Q: A histidine sits in a loop of this target, right after a helix ending in lysine and tyrosine. The target is a PTS EIIA type-4 domain-containing protein from Bacillota, or one domain of it, and the binder is a nanobody.

Target: MEKFNIVIGTHGRFGEELVNSARMIAGALENVQCCSLLPEYSFEDYMKLADETMCTKEGFTIVLVDLYGGTPCNVFTVMSRKYHYPVLTGLNLPMLIDLYLKLSNMDEADLDEEALLRETMETLQTSCVHTNTQLES

Starting nanobody: QVQLVESGGALVQPGGSLRLSCAASGFTKPPRYARWYRQAPGKEREWVAGMKLSSGDASYEDSVKGRFTISRDDARNTVYLQMNSLKPEDTAVYYCNVQRLRGYWGQGTQVTVSS

Computed backbone of the complex, before any changes:
């Protein structure tokens, strides 16, 4: 039984390598699938890949994309009217890991989609730290 | 324990109509999404229709648009698929999927469209 899905849409294989990096930190990252927009893909090719991916998802699904306004963003946003999932932009490593761990440890009754999205966006927004100033505390 | 029970499948002539039901029980909090899938013999299961239960927003696979309607009755925890203008190509086992976090499946109900 599929618990949840994270689908990652990026220009090129950025998402695939990000998942590889995340596995070094957080383990297997089951339930994560990448839809990489390769240079040879037309918009329609990517639409078809996204549609084929999303039509198979059985549990709660959230899409993370690299760039607001890019092709992965636009395709998955439009397709969210069909398959009904949230889409967040600005994918980075802390965002992916935090979201994955929250969903992995979550019970059925605990899902509050709106809170989950807010917390995930907060993780992204606070993930950049000017670290050398922390040496002075 | 979550259980989904589909019903309403039957043998019907082309052009006929059927209404499928998916009765849900055992959710501790309201589910958020409902979907219908179908699987014809020798084919992969395919998505047919879906609904975000909080808003009633519905969507359909292109081949069924205008013929099928997904709906719900929140008081009975039941999701429906109204199927009109049925074609032989619609012959399949129809499954409901209902989800809050995990997606749960019913046992399926057989729809056969044949003269």
């Amino acid at each position: 039984m599929e618990k949840f899905n994270i689908v990652i849409g990026t220009h090129g294989r950025f998402g695939e390598e990000l998942v590889n990096s995340a596995r070094m930190i957080a383990g297997a990252l089951e339930n994560v699938q990448c839809c990489s927009l390769l240079p040879e893909y037309s918009f329609e090719d990517y639409m078809k890949l996204a549609d084929e991916t999303m039509c198979t998802k059985e549990g709660f699904t959230i899409v993370l994309v690299d760039l607001y306004g890019g092709t992965p963003c636009n395709v998955f946003t439009v397709m969210s009217r069909k398959y009904h999932y949230p889409v967040l932009t600005g994918l980075n490593l802390p965002m992916l890991i935090d979201l994955y761990l929250k969903l992995s440890n979550m019970d059925e009754a605990d899902l509050d989609e709106e809170a989950l999205l807010r917390e995930t966006m907060e993780t992204l927004q606070t993930s950049c730290v000017h670290t050398n100033t922390q040496l002075e505390s | 324990q979550v259980q989904l029970v589909e019903s309403g499948g039957a043998l019907v002539q082309p052009g006929g109509s059927l209404r499928l039901s998916c009765a849900a029980s055992g959710f501790t909090k309201p589910p958020r999404y409902a979907r219908w899938y179908r699987q014809a013999p020798g084919k992969e299961r395919e998505w047919v229709a879906g609904m975000k239960l909080s808003s009633g927003d519905a969507s359909y696979e292109d081949s069924v648009k205008g013929r099928f309607t997904i709906s719900r009755d929140d008081a009975r925890n039941t999701v429906y698929l109204q199927m009109n203008s049925l074609k032989p190509e619609d012959t399949a086992v129809y499954y409901c999927n209902v989800q809050r976090l995990r997606g749960y499946w019913g046992q399926g109900t057989q729809v056969t469209v044949s003269s």

How should I read the comparisons?

A: Structures and binding effects are all computed estimates, untested by experiment. Each variant is compared with the template, the best design so far. Numbering is sequential along each chain, without an antibody scheme.

Q: Is the nanobody likely to gain or lose affinity with Arg35 to Ser and Asp57 to Gly?

A: Likely to lose a great deal. In the template, CDR1's Arg35 brushes the target's Lys57, Glu58, Gly59 and Tyr83, while CDR2's Asp57 grazes the histidine, His84. The variant has no reliable pose, and neither substitution can be singled out.

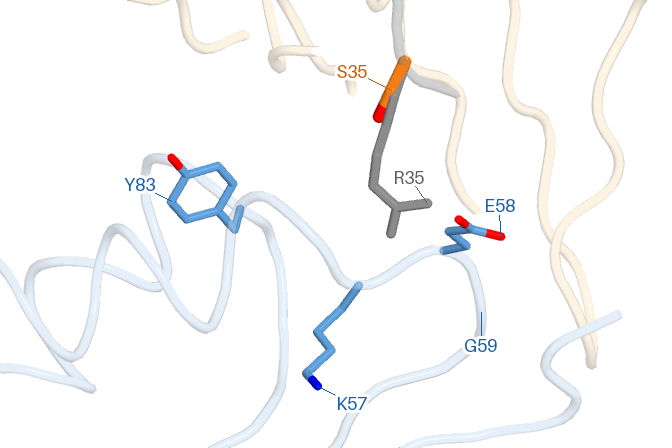
Arg35 to Ser overlaid on the template's pose, with the old side chain gray, the new one orange and the target's Lys57, Glu58, Gly59 and Tyr83 blue. In every panel, a dashed line is a polar contact in that particular model; some don't hold up in repeat predictions, and the text doesn't count them.

Q: Would Lys52 to Leu, in CDR2, be worth keeping?

A: No, predicted binding declines sharply. Lys52 rests against the target's His84. Leucine is shorter, branched and uncharged, and in this template it yields no dependable placement.

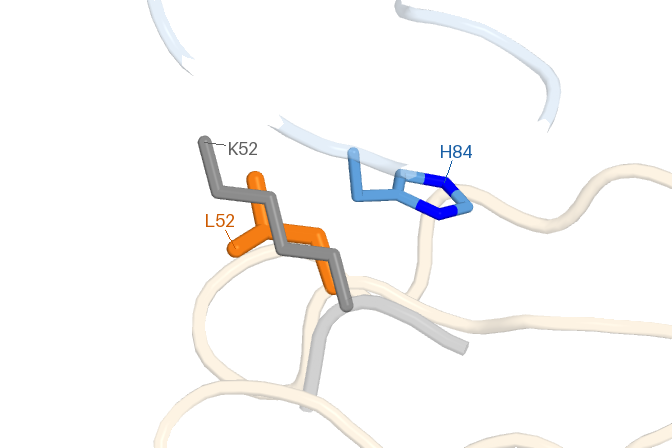
Lys52 to Leu beside the target's His84.

Q: Would Tyr33 to Phe, in CDR1, hurt the grip?

A: Yes, it is expected to weaken it greatly. Tyr33 lies against the target's His84 and hydrogen bonds to Glu113. Phenylalanine keeps the ring without the hydroxyl, and the pose becomes uncertain, suggesting that a polar group matters here.

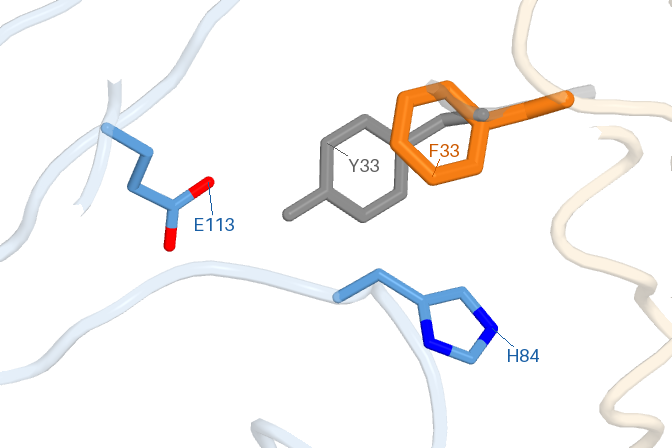
Tyr33 to Phe with the target's His84 and Glu113.

Q: Does Gln99 to Pro, in CDR3, bind better or worse than the template?

A: Worse, by prediction. Gln99 nestles against the target's Gly59 and Phe60, whereas the variant has no clear binding mode. Proline restricts the backbone and cannot donate a hydrogen bond, which may disturb the loop.

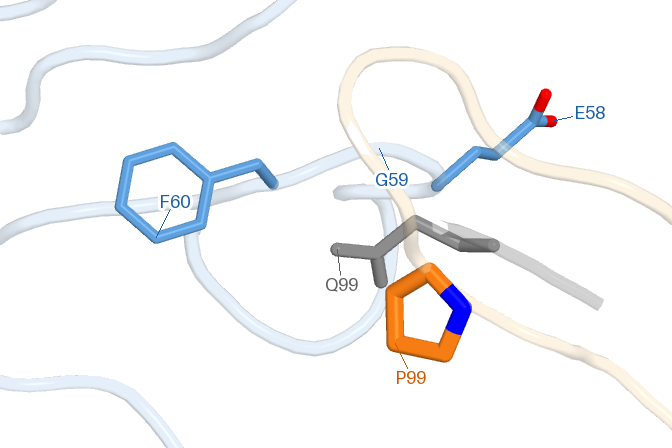
Gln99 to Pro near the target's Glu58, Gly59 and Phe60.

Q: How does affinity fare with Lys52 to Leu plus Gly103 to Ala?

A: It probably falls steeply. Besides replacing the lysine against the target's His84, this adds a methyl where CDR3 skims the target's Met1, Glu2, Glu58 and Gly59. No convincing pose emerges, but Leu52 alone already does that, so the alanine's effect is unclear.

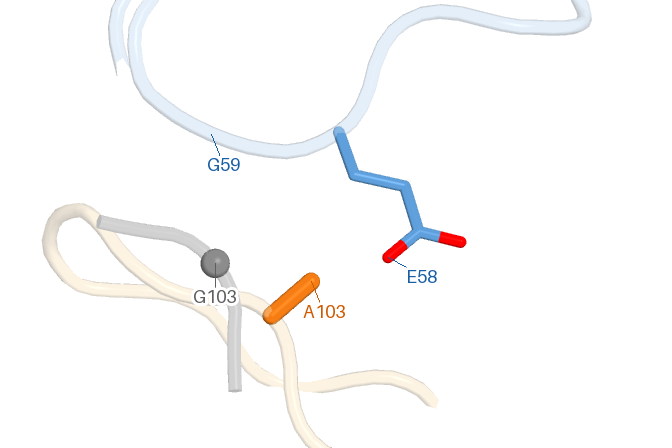
Gly103 to Ala beside the target's Glu58 and Gly59.

Q: Would Tyr33 to Gln with Gly103 to Ala be worth adopting?

A: No, modeled binding drops heavily. The ring that meets the target's His84 becomes a flexible amide, and the glycine near its Glu58 gains bulk. The complex is too uncertain to show new contacts, and this pair alone cannot separate the two effects.

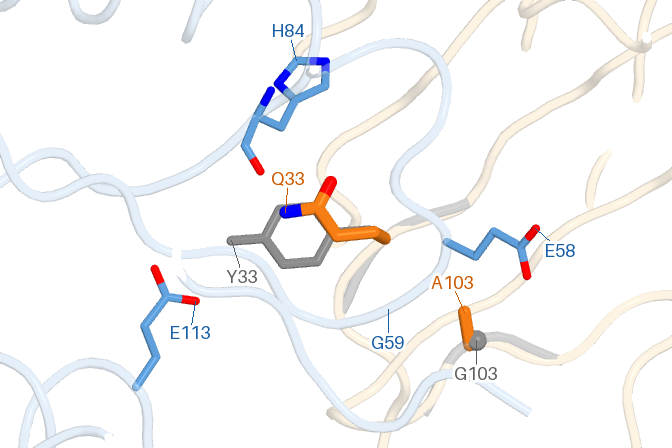
Tyr33 to Gln and Gly103 to Ala overlaid on the template's pose, with the target's Glu58, Gly59, His84 and Glu113.

Q: Would Leu101 to Tyr, in CDR3, loosen the hold?

A: Yes, severely, according to the prediction. Leu101 fits among the target's Lys3, Met106, Glu108 and Leu111, and its backbone hydrogen bonds to Phe60 and Glu108. Tyrosine gives no trustworthy pose, perhaps because its ring is too large for that space.

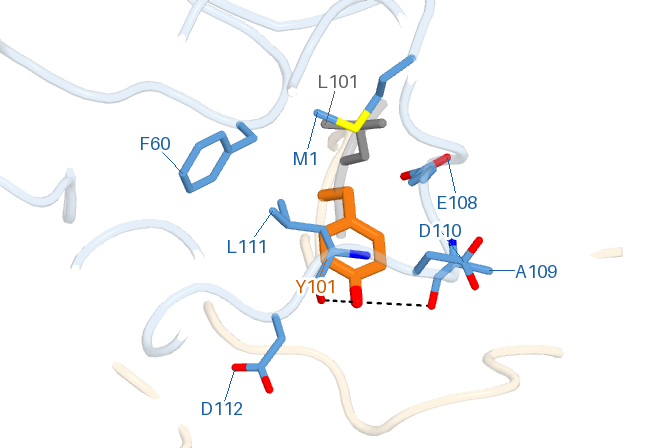
Leu101 to Tyr among the target's Met1, Phe60 and Glu108 through Asp112.

Q: Is a variant with Phe27 to Leu and Gly103 to Asp a better or worse one to order?

A: Much worse in predicted binding, with no settled pose. CDR1's Phe27 only grazes the target's Glu108. Asp103 would bring negative charge near the target's Glu2 and Glu58, so repulsion is plausible, though the Phe27 substitution could also contribute.

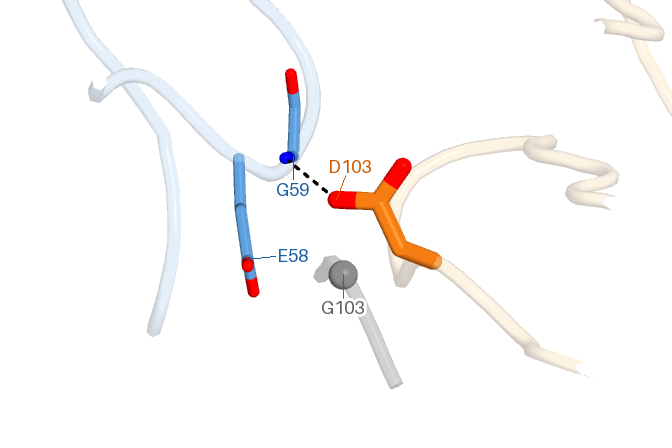
Gly103 to Asp beside the target's Glu58 and Gly59.

Q: Should Leu101 to Phe gain or lose affinity?

A: It is likely to lose much of it. Leucine's fit against the target's Met106 and Leu111 gives way to an unresolved pose. Since both aromatic replacements fare poorly, ring size or shape seems a likelier obstacle than tyrosine's hydroxyl.

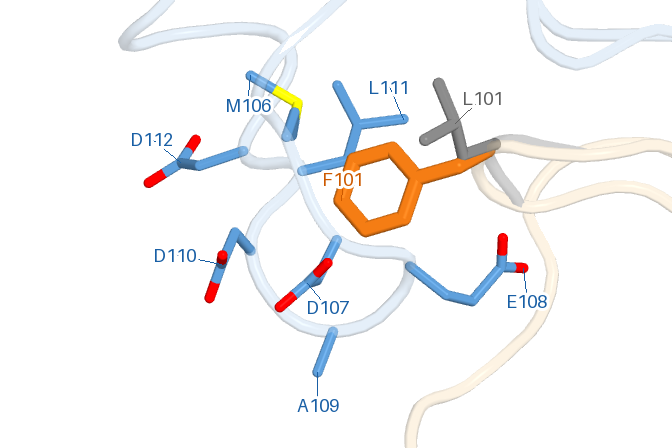
Leu101 to Phe overlaid on the template's pose, beside the target's Met106 through Asp112.

Q: Would Tyr33 to Gln be worth keeping by itself?

A: Yes, predicted binding improves greatly, and this becomes the template. Gln33 gives up tyrosine's hydrogen bond to the target's Glu113, but stays against His84 and bonds to the backbone of Tyr83 and His84. Its amide apparently suits that backbone in a way phenylalanine cannot.

Nearby, the binder's Arg35 gains hydrogen bonds to the backbone of the target's Lys57 and Tyr83, and Arg32 meets the target's Leu111. Lost are Arg32's salt bridge to the target's Glu114, Tyr37's bond to its Lys57 and Gln99's contact with its Phe60. The result also implicates Ala103 in the earlier pairing with Gln33.

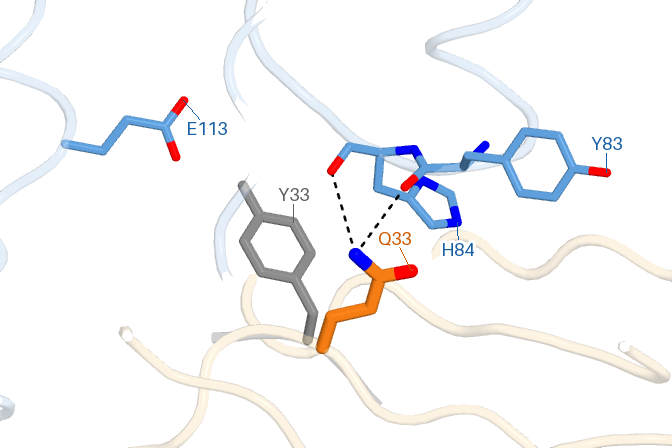
Tyr33 to Gln with the target's Tyr83, His84 and Glu113.

Q: Would Gly50 to Ala, in CDR2, hurt the grip?

A: Yes, the expected loss is large. Gly50 lightly touches the target's His84, and with alanine the nanobody cannot be placed reliably. There may be no room for even a methyl.

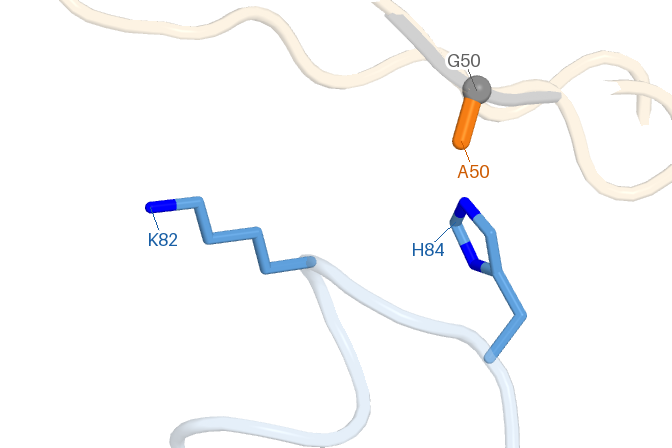
Gly50 to Ala overlaid on the template's pose, near the target's Lys82 and His84.

Q: Does Ser55 to Thr with Gly103 to Ala bind better or worse?

A: Far worse, as modeled. CDR2's Ser55 has no lasting target contact, while Gly103 in this template shares a backbone hydrogen bond with the target's Glu2. The variant's pose is uncertain. Alanine is the likelier cause given its earlier showing, but threonine is not tested alone.

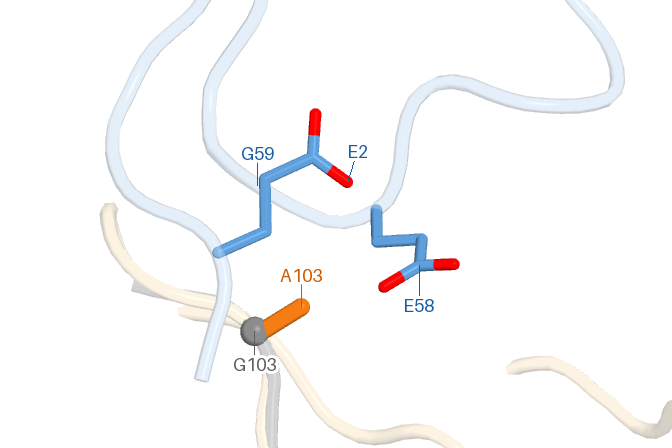
Gly103 to Ala overlaid on the template's pose, with the target's Glu2, Glu58 and Gly59.

Q: What is the outlook for affinity with Pro31 to Gly and Gly103 to Ala?

A: A likely loss. Position 31, in CDR1, makes no steady target contact either way. Ala103 keeps the backbone bond to the target's Glu2 and adds contact with Glu58, so a methyl can fit here. Arg32 trades contact with the target's Leu111 for a bond to the His84 backbone, Tyr37 loses its bond to the target's Cys55 backbone, and Gln99 no longer leans on Glu58. Alanine may displace Gln99, or glycine may loosen CDR1.

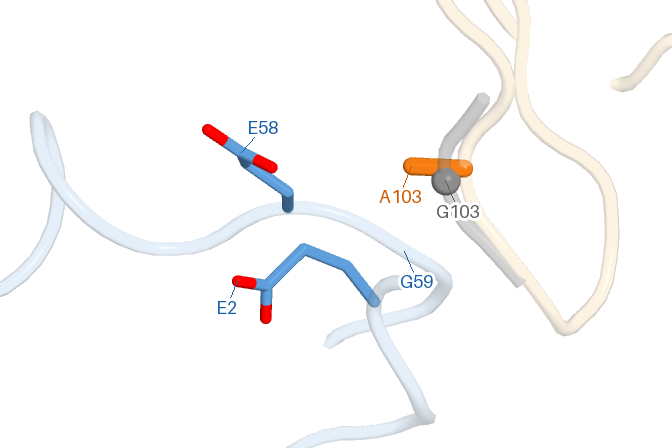
Gly103 to Ala with the target's Glu2, Glu58 and Gly59.

Q: Would Gly50 to Ser with Tyr104 to Asn be worth adopting?

A: No, computed binding declines steeply, leaving no credible pose. Serine adds bulk near the target's His84. CDR3's Tyr104 lies against the target's Met1 and Glu108 and hydrogen bonds to the latter, contacts the shorter asparagine may not reach. Either substitution could be responsible.

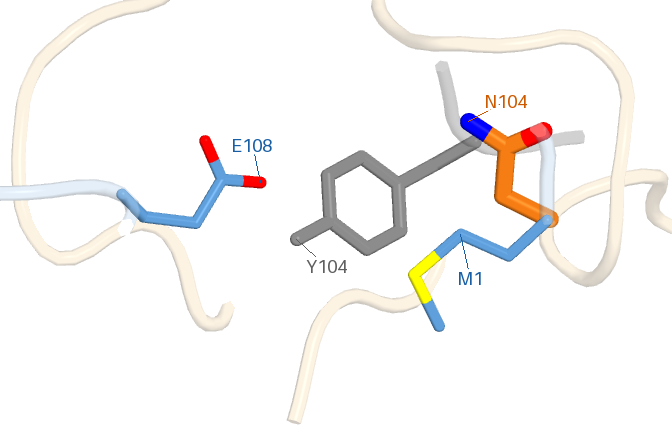
Tyr104 to Asn overlaid on the template's pose, beside the target's Met1 and Glu108.

Q: Would Lys52 to Leu with Ala58 to Thr weaken the hold?

A: No, it is predicted to improve it, and both substitutions enter the template. Leu52 rests on the target's His84 as lysine does, and CDR2's Thr58 grazes that residue, where alanine has no steady contact. Arg32 gains a bond to the His84 backbone but stops packing against the target's Leu111 and Glu113. Leucine fares poorly in the starting design, so its value seems to depend on Gln33, Thr58 or both; these contacts do not explain the reversal.

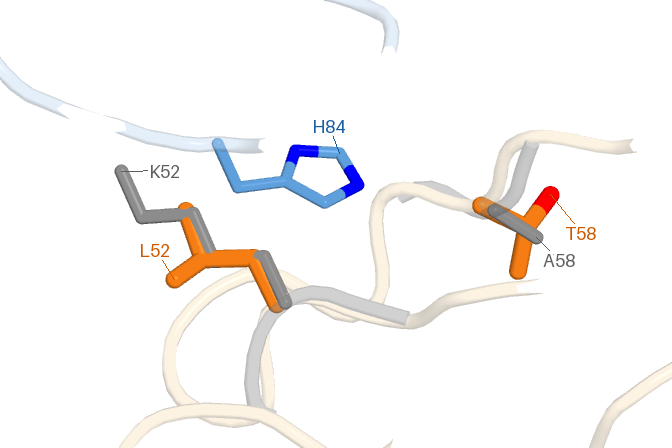
Lys52 to Leu and Ala58 to Thr around the target's His84.

Q: Does Arg102 to His, in CDR3, bind better or worse?

A: Neither; predicted binding is about the same, so the template keeps arginine. Both residues lie against the target's Met1 and Lys3 and bond through their backbone to Glu108. Histidine removes the like-charge pairing with Lys3 and adds a hydrogen bond to Glu108. In the binder, Asn97 gains a bond to the target's Glu58 backbone, while Trp105 loses its bond to Glu58 and meets Glu2. These changes may offset each other.

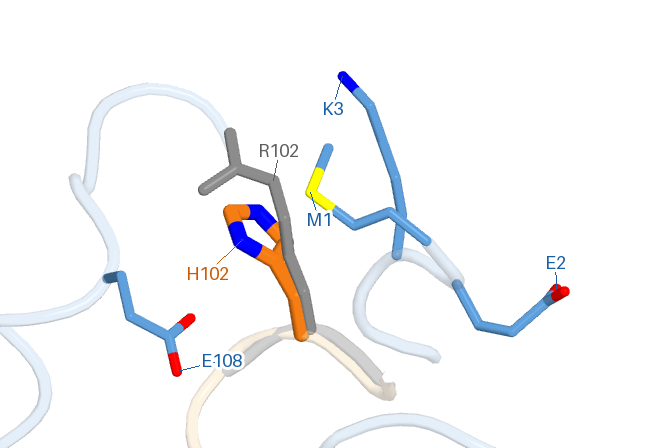
Arg102 to His with the target's Met1, Glu2, Lys3 and Glu108.

Q: Which design is best overall?

A: The one carrying Tyr33 to Gln, Lys52 to Leu and Ala58 to Thr. It has a confidently modeled interface and is predicted to bind far better than the start.

Final nanobody: QVQLVESGGALVQPGGSLRLSCAASGFTKPPRQARWYRQAPGKEREWVAGMLLSSGDTSYEDSVKGRFTISRDDARNTVYLQMNSLKPEDTAVYYCNVQRLRGYWGQGTQVTVSS

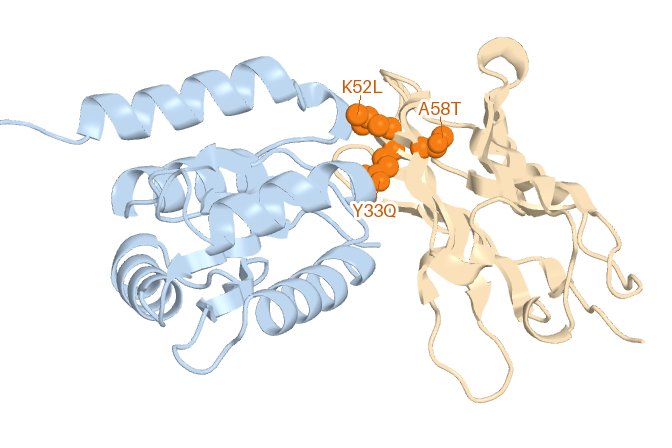
The whole final complex, with the target pale blue, the nanobody pale orange and side chains that differ from the start as orange spheres.

Q: What does this target want from a binder?

A: Around the target's Lys82, Tyr83 and His84, the predictions favor polar groups that reach its backbone, supported by close packing. Binder Gln33, Arg35 and Ser59 supply those hydrogen bonds, while Trp47 and Leu52 pack, the leucine being favored only alongside Gln33 and Thr58. Binder Arg32 supplies a positive charge opposite the target's Glu113.

In CDR3, they favor leucine at 101 against the target's Met106 and Glu108, with its backbone bonded to Phe60. Binder Gln99 and Trp105 hold the target's Glu58, Arg100 bonds to its backbone from Glu108 to Leu111, and Tyr104 covers its Met1. Position 102 accepts arginine or histidine.

They argue against phenylalanine at binder position 33, proline at 99 and aromatic rings at 101. Glycine is preferred at 50 and 103, although the evidence at 103 comes entirely from paired substitutions.